# Designing an antibody against kinesin light chain

The target is kinesin light chain from Rotaria: MKDYPKALANFEKCLSIREKALPENHPLLALTYSNIGDVHRLMGDYEKALVFHRKALTIQENGPCNPLDCALTYINLGETYREMKDYSTALTYFQKGLEIREKKLPKDHPDLAVVYHNLAKLYLSTGKYSMAMKTVQQAIEIAQEKLPSTHPHLLEYKETFEKIRKKM

The starting antibody Fv, numbered sequentially along its heavy (H:) and light (L:) chains, is: VH: EVQLEESGPELVRPGTSVKISCKASGYDFTYYNIGWVKQRPGHGFEWIGDILPGLGETTNNEKFRGKAILTADTSSSTAYMQLSSLTSEDSAVYFCARFSARLESYDYWGQGTSVTVSS VL: DIVLTQAAFSNPVTLGASASISCRSSKSLVSNNGKTYLYWYLQKPGQSPQLLIYQASYRFSGAPDRFSGSGSGTDFTLRISRVEAEDVGVYYCAQNLDDPYTFGGGTKLEIK

Folding the sequences together gives this model.
């Protein structure tokens, strides 16, 4: 059940506790900011989503940073900008996240499929249907090899394939 | 696991047509392009084109425009290539192959179908 | 069309020795995305091609680890360490940078 106000209240309580207990720039603060940013995005509060994702990114860029954590924040920013219809900014962030994941993950890792799917949705939104189709096929291939046939991500990728097909 | 099974050898007369099948198993046929490649001694491999079964759209080598028509039937997981107006130049082994979008190349190939055009 | 040039024959090798097979492209195979669109296939006698190396240097699943690819731009090499009898066949490079997809003429590996 999608209860975004309840999720937001829980994450804000967690943030309050962690801000008092942890030093500035601690990675757990970045994680908490990222979670809050995602709830705001899902609620359609894009300005707040950007504020919190940028707070997470600032910590990650100014401290010891797991590159994969940075990649996730880039992808979340990309998705927020895509939903705001700022497609050029969205593409830049998705490419930053993809570059890191391609370097750090096996080439068939399910987390790569997530980025390919986000890119496919972006290409679909911008009328680049051939690129969208190629990119969603990359996501489906990984998901079919690594995930059960009933996995929600695989089903979502196939839905995106169908949406692209209808536009072509 | 992933398998592509092509139809058997064809001995045909000039000026006729032939249709080669490629039955896929071990994966979801709808979402992967199937390519077709011609091999003759002395000419190596020539790419004919490919088809995305879930879309029905093809990408074709201009050299084979009017010669080869690619189709697919998702309900039977089978791709087809029809060669028309056959001449001795069409005598070859024809392979189908699955295109991997991740690798951006053909990863699994059928066993090949020999077509011999003879008067 | 991008032309891939291979010598028709390798120098004959003894079992257990190393072999190298070269491929030269008429155009750089490096894309704007930094990937190199060069592939290596082996066709054993009477068989269909099998993918060995993708994107110049990555081994395809199931390819023996004695196969390695190297090169960038226009000049590429497939290296086979410790050649075995089952490595006999014709090795083709192929490219997917531009349509049409094209293959080299093939290099036959010969064992002394």
């Amino acid at each position: 059940m999608k209860d975004y106000p309840k999720a937001l209240a829980n994450f804000e309580k967690c943030l309050s506790i962690r801000e008092k207990a942890l030093p500035e720039n601690h990675p757990l603060l970045a994680l908490t900011y990222s979670n809050i940013g995602d709830v705001h995005r899902l609620m359609g509060d894009y300005e707040k989503a950007l504020v919190f994702h940028r707070k997470a990114l600032t910590i990650q860029e100014n401290g010891p940073c797991n590159p994969l954590d940075c990649a996730l924040t880039y992808i979340n920013l990309g998705e927020t900008y895509r939903e705001m219809k700022d497609y050029s900014t969205a593409l830049t962030y998705f490419q930053k996240g993809l570059e890191i994941r391609e370097k750090k993950l096996p080439k068939d890792h399910p987390d790569l499929a997530v980025v390919y799917h986000n890119l496919a949705k972006l290409y679909l939104s911008t009328g680049k249907y051939s690129m969208a189709m190629k990119t969603v096929q990359q996501a489906i291939e990984i998901a079919q090899e690594k995930l059960p046939s009933t996995h929600p991500h695989l089903l979502e990728y196939k839905e995106t394939f169908e949406k692209i097909r209808k536009k072509m | 696991e992933v398998q592509l099974e092509e139809s058997g050898p064809e001995l045909v007369r000039p000026g006729t047509s032939v249709k080669i099948s490629c039955k896929a198993s071990g994966y979801d046929f709808t979402y992967y392009n199937i390519g077709w490649v011609k091999q003759r001694p002395g000419h190596g491999f020539e790419w004919i084109g490919d088809i995305l079964p879930g879309l029905g759209e093809t990408t074709n080598n201009e050299k084979f425009r009017g010669k080869a028509i690619l189709t697919a039937d998702t309900s039977s997981s089978t791709a087809y290539m029809q060669l028309s107006s056959l001449t001795s130049e069409d005598s070859a082994v024809y392979f189908c192959a699955r295109f991997s979008a991740r690798l951006e190349s053909y990863d699994y190939w059928g066993q090949g179908t020999s077509v011999t055009v003879s008067s | 069309d991008i032309v891939l040039t291979q010598a028709a024959f390798s120098n004959p090798v003894t079992l257990g020795a190393s072999a190298s097979i070269s491929c030269r492209s008429s155009k750089s195979l490096v894309s704007n995305n930094g990937k190199t669109y060069l592939y290596w296939y082996l066709q054993k006698p009477g068989q269909s091609p099998q993918l060995l190396i993708y994107q110049a240097s990555y081994r395809f699943s199931g390819a023996p680890d004695r196969f390695s690819g190297s090169g960038s731009g226009t000049d590429f090499t497939l290296r086979i360490s410790r050649v075995e009898a089952e490595d006999v066949g014709v090795y083709y490079c192929a490219q997917n940078l531009d349509d049409p997809y094209t293959f080299g003429g093939g290099t036959k590996l010969e064992i002394k």

All structures and binding changes here are computed predictions, not laboratory measurements.

## Variant 1

Problem: Is the antibody predicted to bind better with H:Leu52Val + L:Tyr58Phe?

Solution: No, far worse. In CDR-H2, H:Leu52 rests against target Met133, Gln137 and Phe161, whereas valine only grazes Gln137, suggesting it is too short. L:Phe58 keeps the contact with target Lys107, but H:Tyr32 loses its hydrogen bond to target Gln144. The starting design remains the parent sequence.

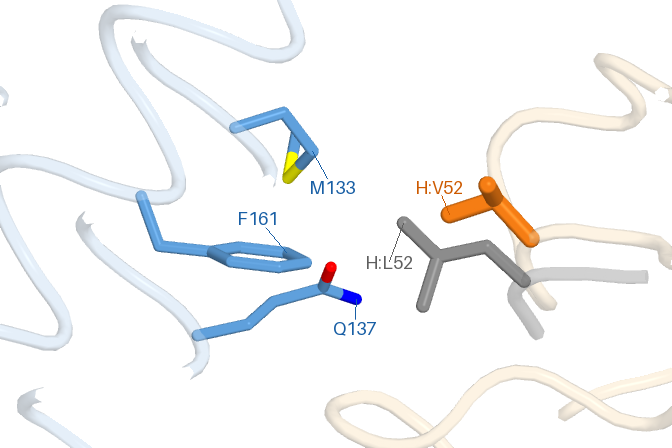
H:Leu52Val beside target Met133, Gln137 and Phe161, with the old side chain gray, the new one orange and target residues blue. Here and below, any dashes link polar atoms that lie close in one sampled model; some don't hold up in repeat predictions, and the text doesn't count them.

## Variant 2

Problem: Is H:Leu55Thr + H:Asp107Asn + L:Phe60Tyr + L:Tyr101Phe harmful or helpful to the modelled complex?

Solution: Helpful, so this becomes the parent sequence. Neutralizing H:Asp107 in CDR-H3 plausibly relieves repulsion from target Glu141, although H:Arg102 loses its salt bridge to that glutamate. The smaller H:Thr55 keeps contact with target Arg165 but not Met168, and H:Tyr32 gains packing against target Gln144. Neither light-chain position steadily touches the target, and no swap can be credited alone.

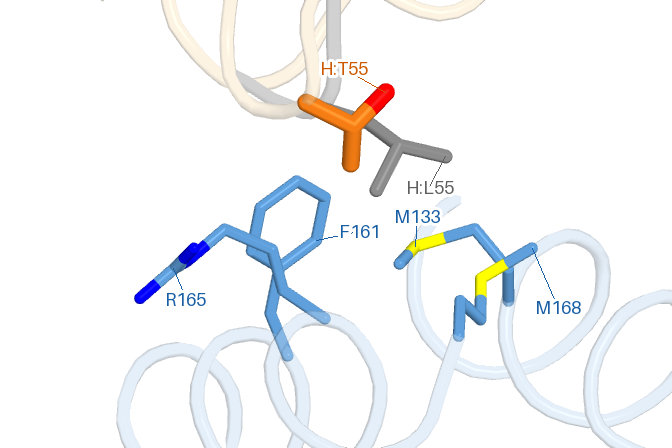
H:Leu55Thr beside target Met133, Phe161, Arg165 and Met168.

## Variant 3

Problem: True or false: compared with the parent sequence, H:Asp28Glu + L:Tyr54Trp + L:Asp99Asn changes predicted binding very little.

Solution: False; it improves, and all three swaps carry forward. In CDR-H1, H:Glu28 keeps the salt bridge to target Lys158 and adds a hydrogen bond to Gln144, probably through its longer reach. Framework L:Trp54 lies against target Lys107 as tyrosine did, while position L:99 still has no lasting contact. H:Thr30 also settles against target Phe161.

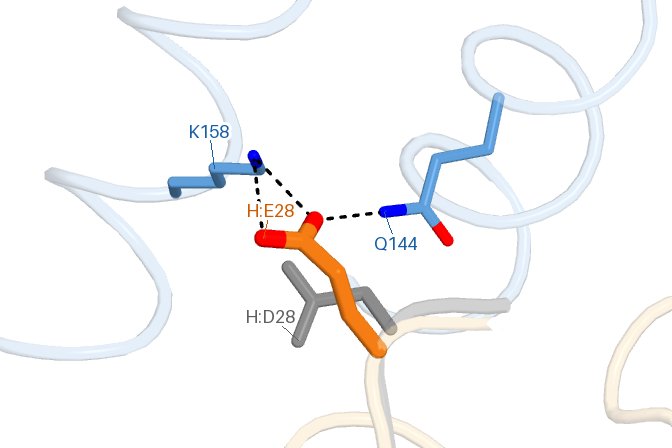
H:Asp28Glu beside target Gln144 and Lys158.

## Variant 4

Problem: True or false: with H:Glu104Ile + L:Tyr58Phe, predicted binding falls below that of the parent sequence.

Solution: False; it is about the same, and neither swap is kept. H:Glu104 only brushes target Lys134 and Gln138, and isoleucine finds no stable partner. H:Ala101 loses its backbone hydrogen bond to target Gln138. L:Phe58 still meets target Lys107, so the hydroxyl seems dispensable, which points to H:Leu52Val as the likelier problem in variant 1.

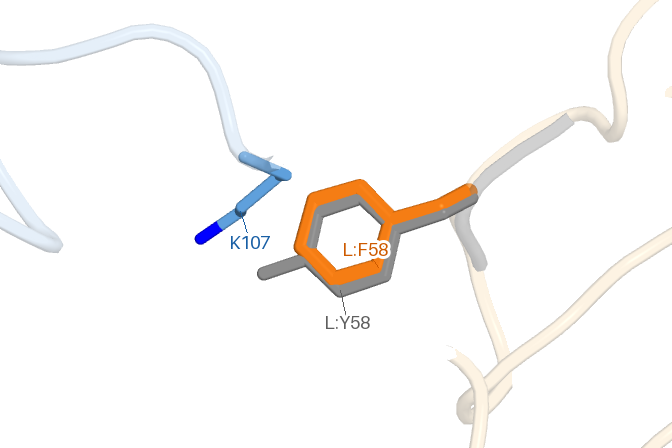
L:Tyr58Phe beside target Lys107.

## Variant 5

Problem: Would dropping H:Tyr31Val + H:Leu52Ala + H:Ser100Asn + H:Arg102Val from the panel mean missing a better predicted binder?

Solution: No, drop it; predicted binding declines sharply. In the parent sequence, H:Tyr31 and H:Leu52 together cover target Met133, Ile140 and Phe161, H:Ser100 hydrogen-bonds to target Glu141, and H:Arg102 pairs with target Glu145. The variant cannot be placed reliably, so lost hydrophobic coverage and charge pairing are only likely explanations.

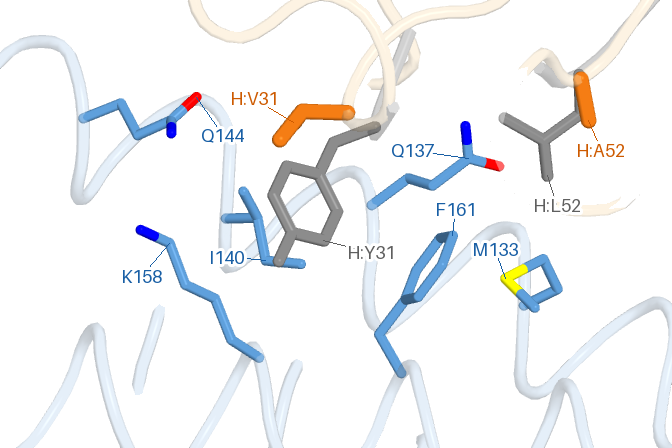
H:Tyr31Val + H:Leu52Ala laid onto the parent's pose, near target Met133, Ile140 and Phe161.

## Variant 6

Problem: Is binding expected to improve with H:Glu28Tyr + H:Asn33Asp + H:Gly54Leu + H:Arg102Lys?

Solution: No, it is far worse, and the parent sequence stays. No dependable binding geometry emerges. Tyrosine cannot reproduce the H:Glu28 salt bridge to target Lys158, and aspartate may disturb the H:Asn33 hydrogen bond to target Gln137. Leucine adds bulk near target Phe161, while lysine keeps the charge of H:Arg102 without its broad guanidinium group. Any of these could contribute.

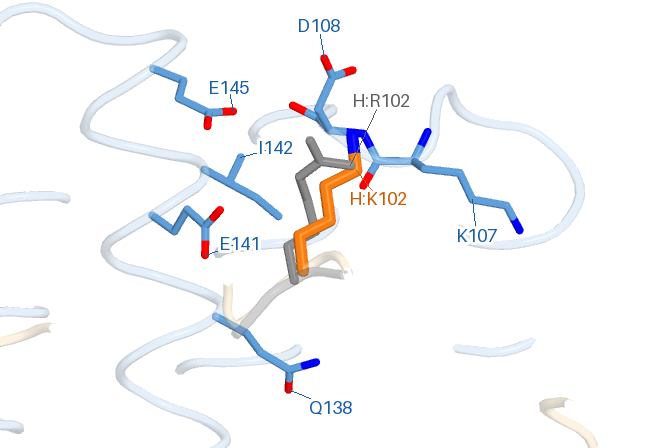
H:Arg102Lys laid onto the parent's pose, near target Asp108, Glu141, Ile142 and Glu145.

## Variant 7

Problem: Does H:Tyr31Met + H:Tyr32Gln + H:Leu52Ile + L:Lys35His harm or help the predicted complex?

Solution: It harms it greatly and is set aside. H:Met31 preserves the tyrosine's contacts, but H:Gln32 only skims target Glu141 and Gln144, and H:Ile52 scarcely reaches the leucine's partners. L:His35 gives up the salt bridge to target Glu102. H:Glu28, H:Thr30 and H:Ala101 also lose contacts, suggesting a general loosening.

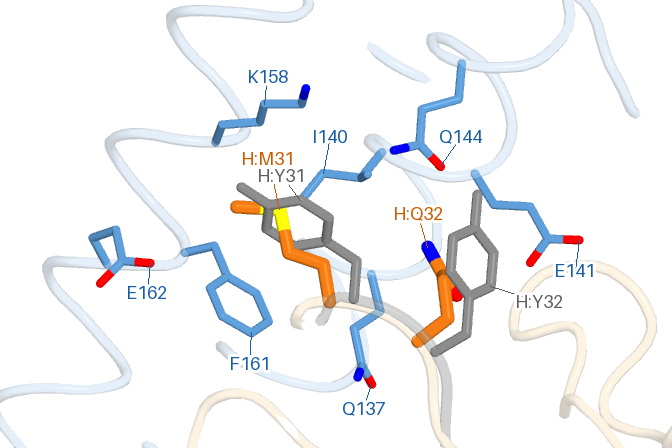
H:Tyr31Met + H:Tyr32Gln beside target Ile140, Glu141, Gln144 and Phe161.

## Variant 8

Problem: True or false: H:Thr30Ile + L:Asn32Ser leaves computed binding close to that of the parent sequence.

Solution: False; it improves, and both swaps join the parent sequence. The more hydrophobic H:Ile30 touches target Phe161 more lightly than threonine did, and position L:32 in CDR-L1 has no persistent contact before or after. The contacts do not explain this gain.

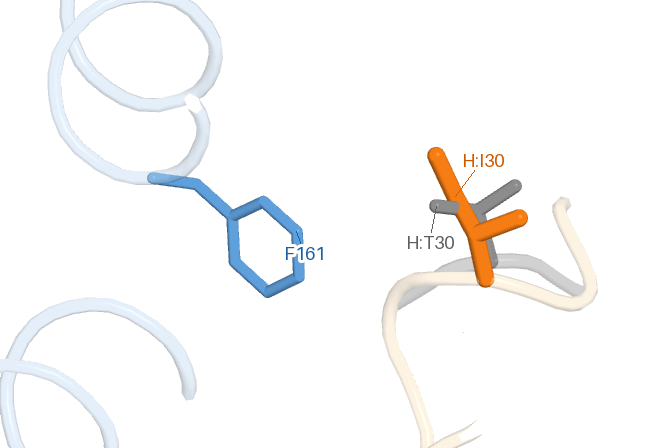
H:Thr30Ile beside target Phe161.

## Variant 9

Problem: True or false: with H:Leu52Tyr + H:Glu57Phe, the antibody is predicted to bind less well than the parent sequence.

Solution: True, far less well, so neither swap stays. H:Tyr52 touches target Met133 and Gln137 but loses Phe161, perhaps because a rigid ring fits less snugly than leucine. H:Glu57 has only a glancing contact with target Met168, and phenylalanine makes none that lasts.

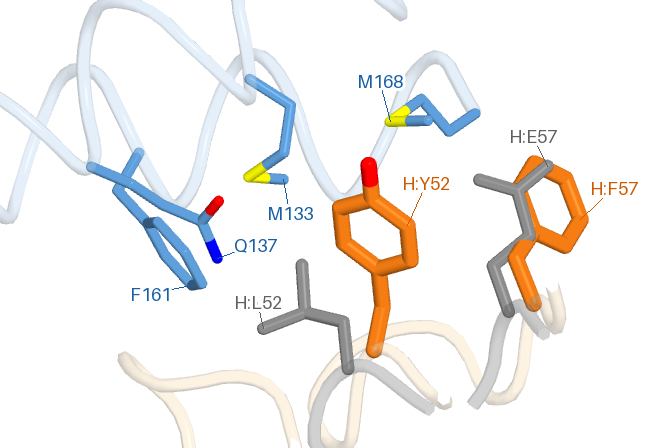
H:Leu52Tyr + H:Glu57Phe beside target Met133, Gln137, Phe161 and Met168.

## Variant 10

Problem: Would discarding H:Tyr32His + H:Ala101Leu mean missing a better predicted binder?

Solution: No, discard it; modelled binding is much weaker. H:His32 keeps the hydrogen bond to target Gln144 but no longer packs against it. H:Leu101 reaches target Lys134, yet neighbouring H:Arg102 loses contact with target Ile142, so the extra bulk may shift CDR-H3.

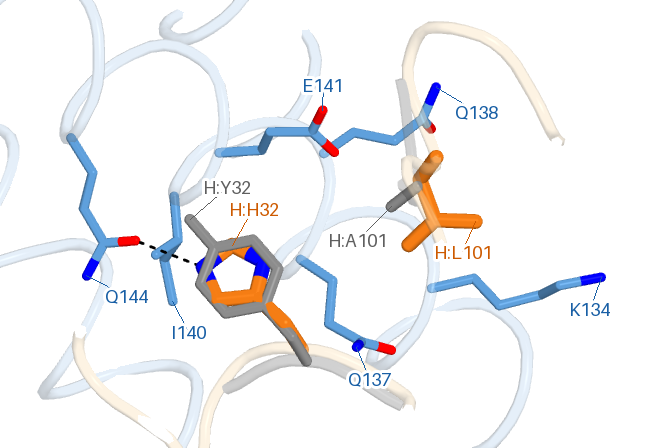
H:Tyr32His + H:Ala101Leu beside target Lys134, Gln138, Glu141 and Gln144.

## Variant 11

Problem: Does predicted binding improve with H:Leu52Pro + H:Ser100Arg + H:Arg102Leu + L:Tyr58Asp?

Solution: No, it worsens, and the parent sequence stands. H:Arg100 forms salt bridges with target Glu141 and Glu145, as L:Asp58 does with target Lys107, and further contacts appear elsewhere. However, H:Pro52 loses the leucine's packing, and H:Leu102 lets go of target Asp108 and Glu145. These losses apparently outweigh the new pairings.

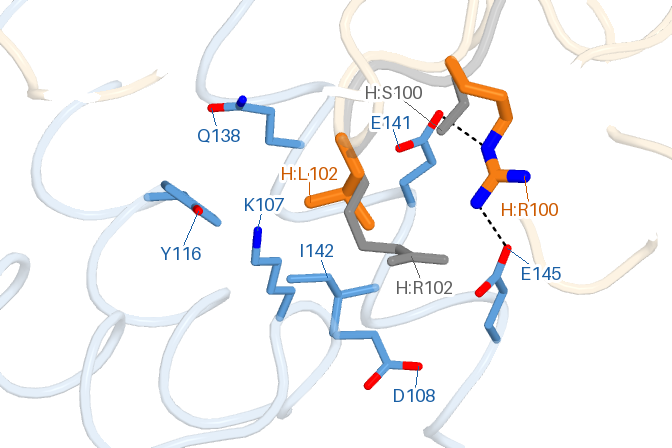
H:Ser100Arg + H:Arg102Leu beside target Asp108, Glu141, Ile142 and Glu145.

## Variant 12

Problem: Is H:Tyr32Leu + H:Gly54Asn harmful or helpful to the computed complex?

Solution: Very harmful, so it is not kept. H:Asn54 gains packing against target Phe161 and a hydrogen bond to Arg165, while H:Arg98 pairs with target Glu141. But H:Leu32, with no polar side-chain group, loses target Gln144, and H:Leu52 slips off target Gln137. Either the missing tyrosine or crowding in CDR-H2 could be responsible.

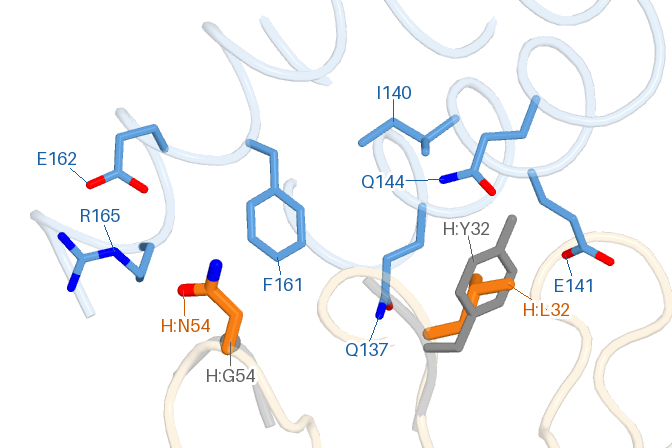
H:Tyr32Leu + H:Gly54Asn beside target Glu141, Gln144, Phe161 and Arg165.

## Variant 13

Problem: True or false: H:Tyr31Asn + H:Gly54Tyr + H:Thr55Asn + H:Ser100Leu changes predicted binding very little.

Solution: False; it deteriorates severely, and the parent sequence remains. The variant's placement is uncertain. Plausibly, H:Asn31 cannot cover target Ile140 and Phe161 as the ring does, and the H:Leu100 side chain cannot hydrogen-bond to target Glu141. The CDR-H2 swaps also add bulk near target Arg165.

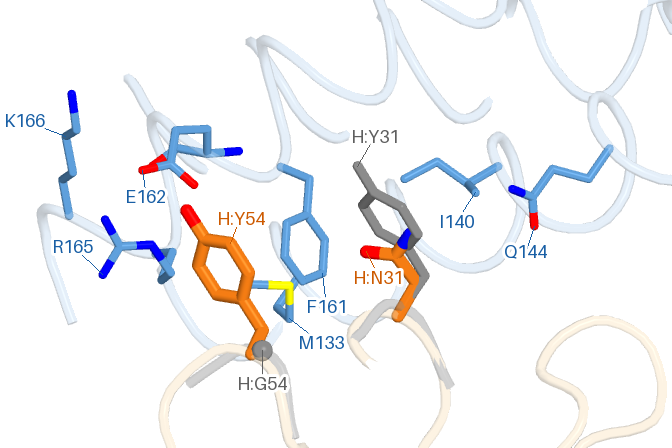
H:Tyr31Asn + H:Gly54Tyr laid onto the parent's pose, near target Ile140, Phe161 and Arg165.

## Variant 14

Problem: True or false: with H:Ile30Ser + H:Gly54Asp + H:Ser100Asp + L:Trp54Glu, expected binding falls short of the parent sequence's.

Solution: True, by a wide margin, so nothing carries forward. Without a trustworthy structure, the reasons are tentative. H:Asp100 may repel target Glu141, and L:Glu54 removes the ring lying against target Lys107. The other swaps put polar groups near hydrophobic target Phe161.

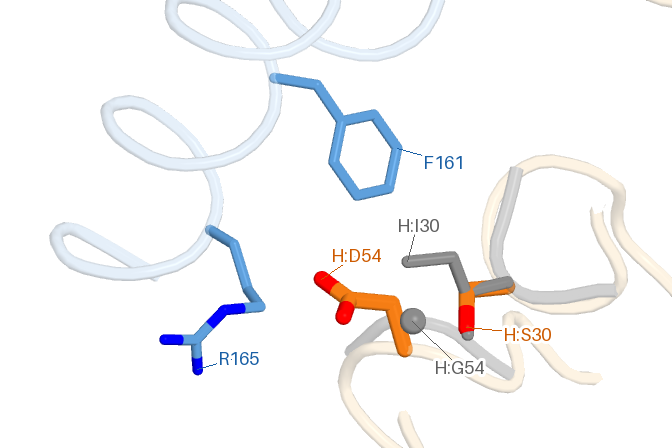
H:Ile30Ser + H:Gly54Asp laid onto the parent's pose, near target Phe161 and Arg165.

## Variant 15

Problem: Would leaving out H:Tyr31Phe + H:Tyr32Trp + H:Ser100Lys + H:Arg102Trp mean missing a better predicted binder?

Solution: No, leave it out; computed binding falls steeply. H:Phe31 retains the tyrosine's contacts, and H:Lys100 forms salt bridges with target Glu141 and Glu145. However, H:Trp32 loses target Gln144. H:Trp102 reaches target Lys107 but leaves Ile142 and trades the Glu145 salt bridge for a hydrogen bond. The large indole rings may fit poorly.

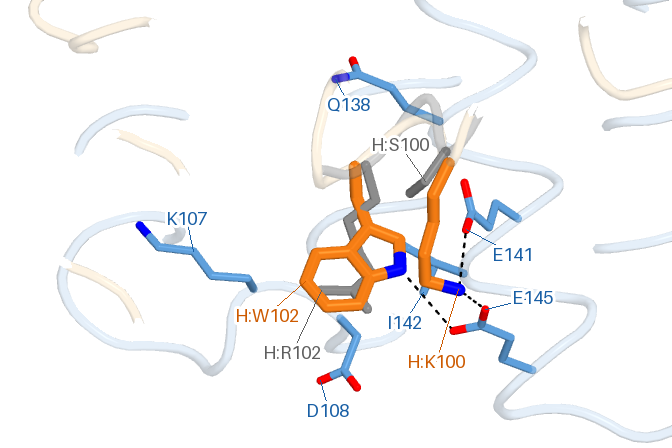
H:Ser100Lys + H:Arg102Trp beside target Lys107, Glu141, Ile142 and Glu145.

## What the predictions favor

The best design is variant 8, which includes the swaps of variants 2 and 3 and is predicted to bind far better than the start, with a confidently modelled interface: VH: EVQLEESGPELVRPGTSVKISCKASGYEFIYYNIGWVKQRPGHGFEWIGDILPGTGETTNNEKFRGKAILTADTSSSTAYMQLSSLTSEDSAVYFCARFSARLESYNYWGQGTSVTVSS VL: DIVLTQAAFSNPVTLGASASISCRSSKSLVSSNGKTYLYWYLQKPGQSPQLLIWQASYRYSGAPDRFSGSGSGTDFTLRISRVEAEDVGVYYCAQNLDNPFTFGGGTKLEIK

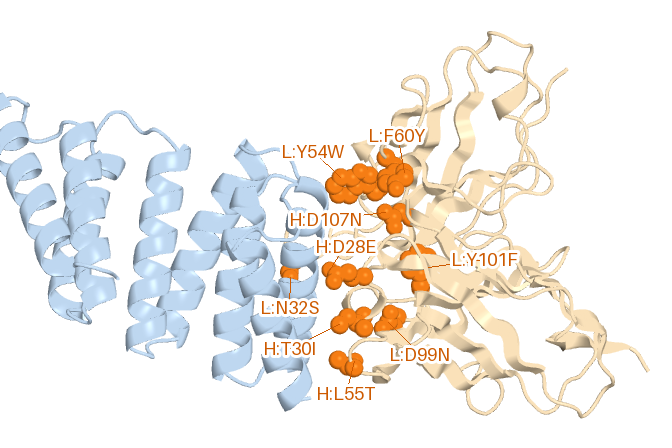
The final complex, with the target pale blue, the binder pale orange and side chains that differ from the start as orange spheres.

The heavy chain carries most of the modelled interface. The predictions favor a large side chain at H:31, such as tyrosine, over target Ile140, Lys158 and Phe161, and leucine at H:52 against target Met133, Gln137 and Phe161. Alongside these, H:Tyr32 both packs against and hydrogen-bonds to target Gln144, H:Glu28 links target Gln144 and Lys158, H:Asn33 hydrogen-bonds to target Gln137, and H:Thr55 rests on target Arg165.

Facing acidic target Glu141 and Glu145, the favored arrangement is small H:Ser100 and H:Ala101, positive H:Arg102 and neutral H:Asn107. The light chain supplies positive L:Lys35 for target Glu102 and aromatic rings at L:54 and L:58 for target Lys107.

Because the swaps come in groups, individual preferences remain inferences. The predictions argue against replacing H:Tyr32, H:Leu52 or H:Arg102, enlarging H:Gly54, placing negative charge near target Glu141, or giving up close packing in exchange for extra salt bridges.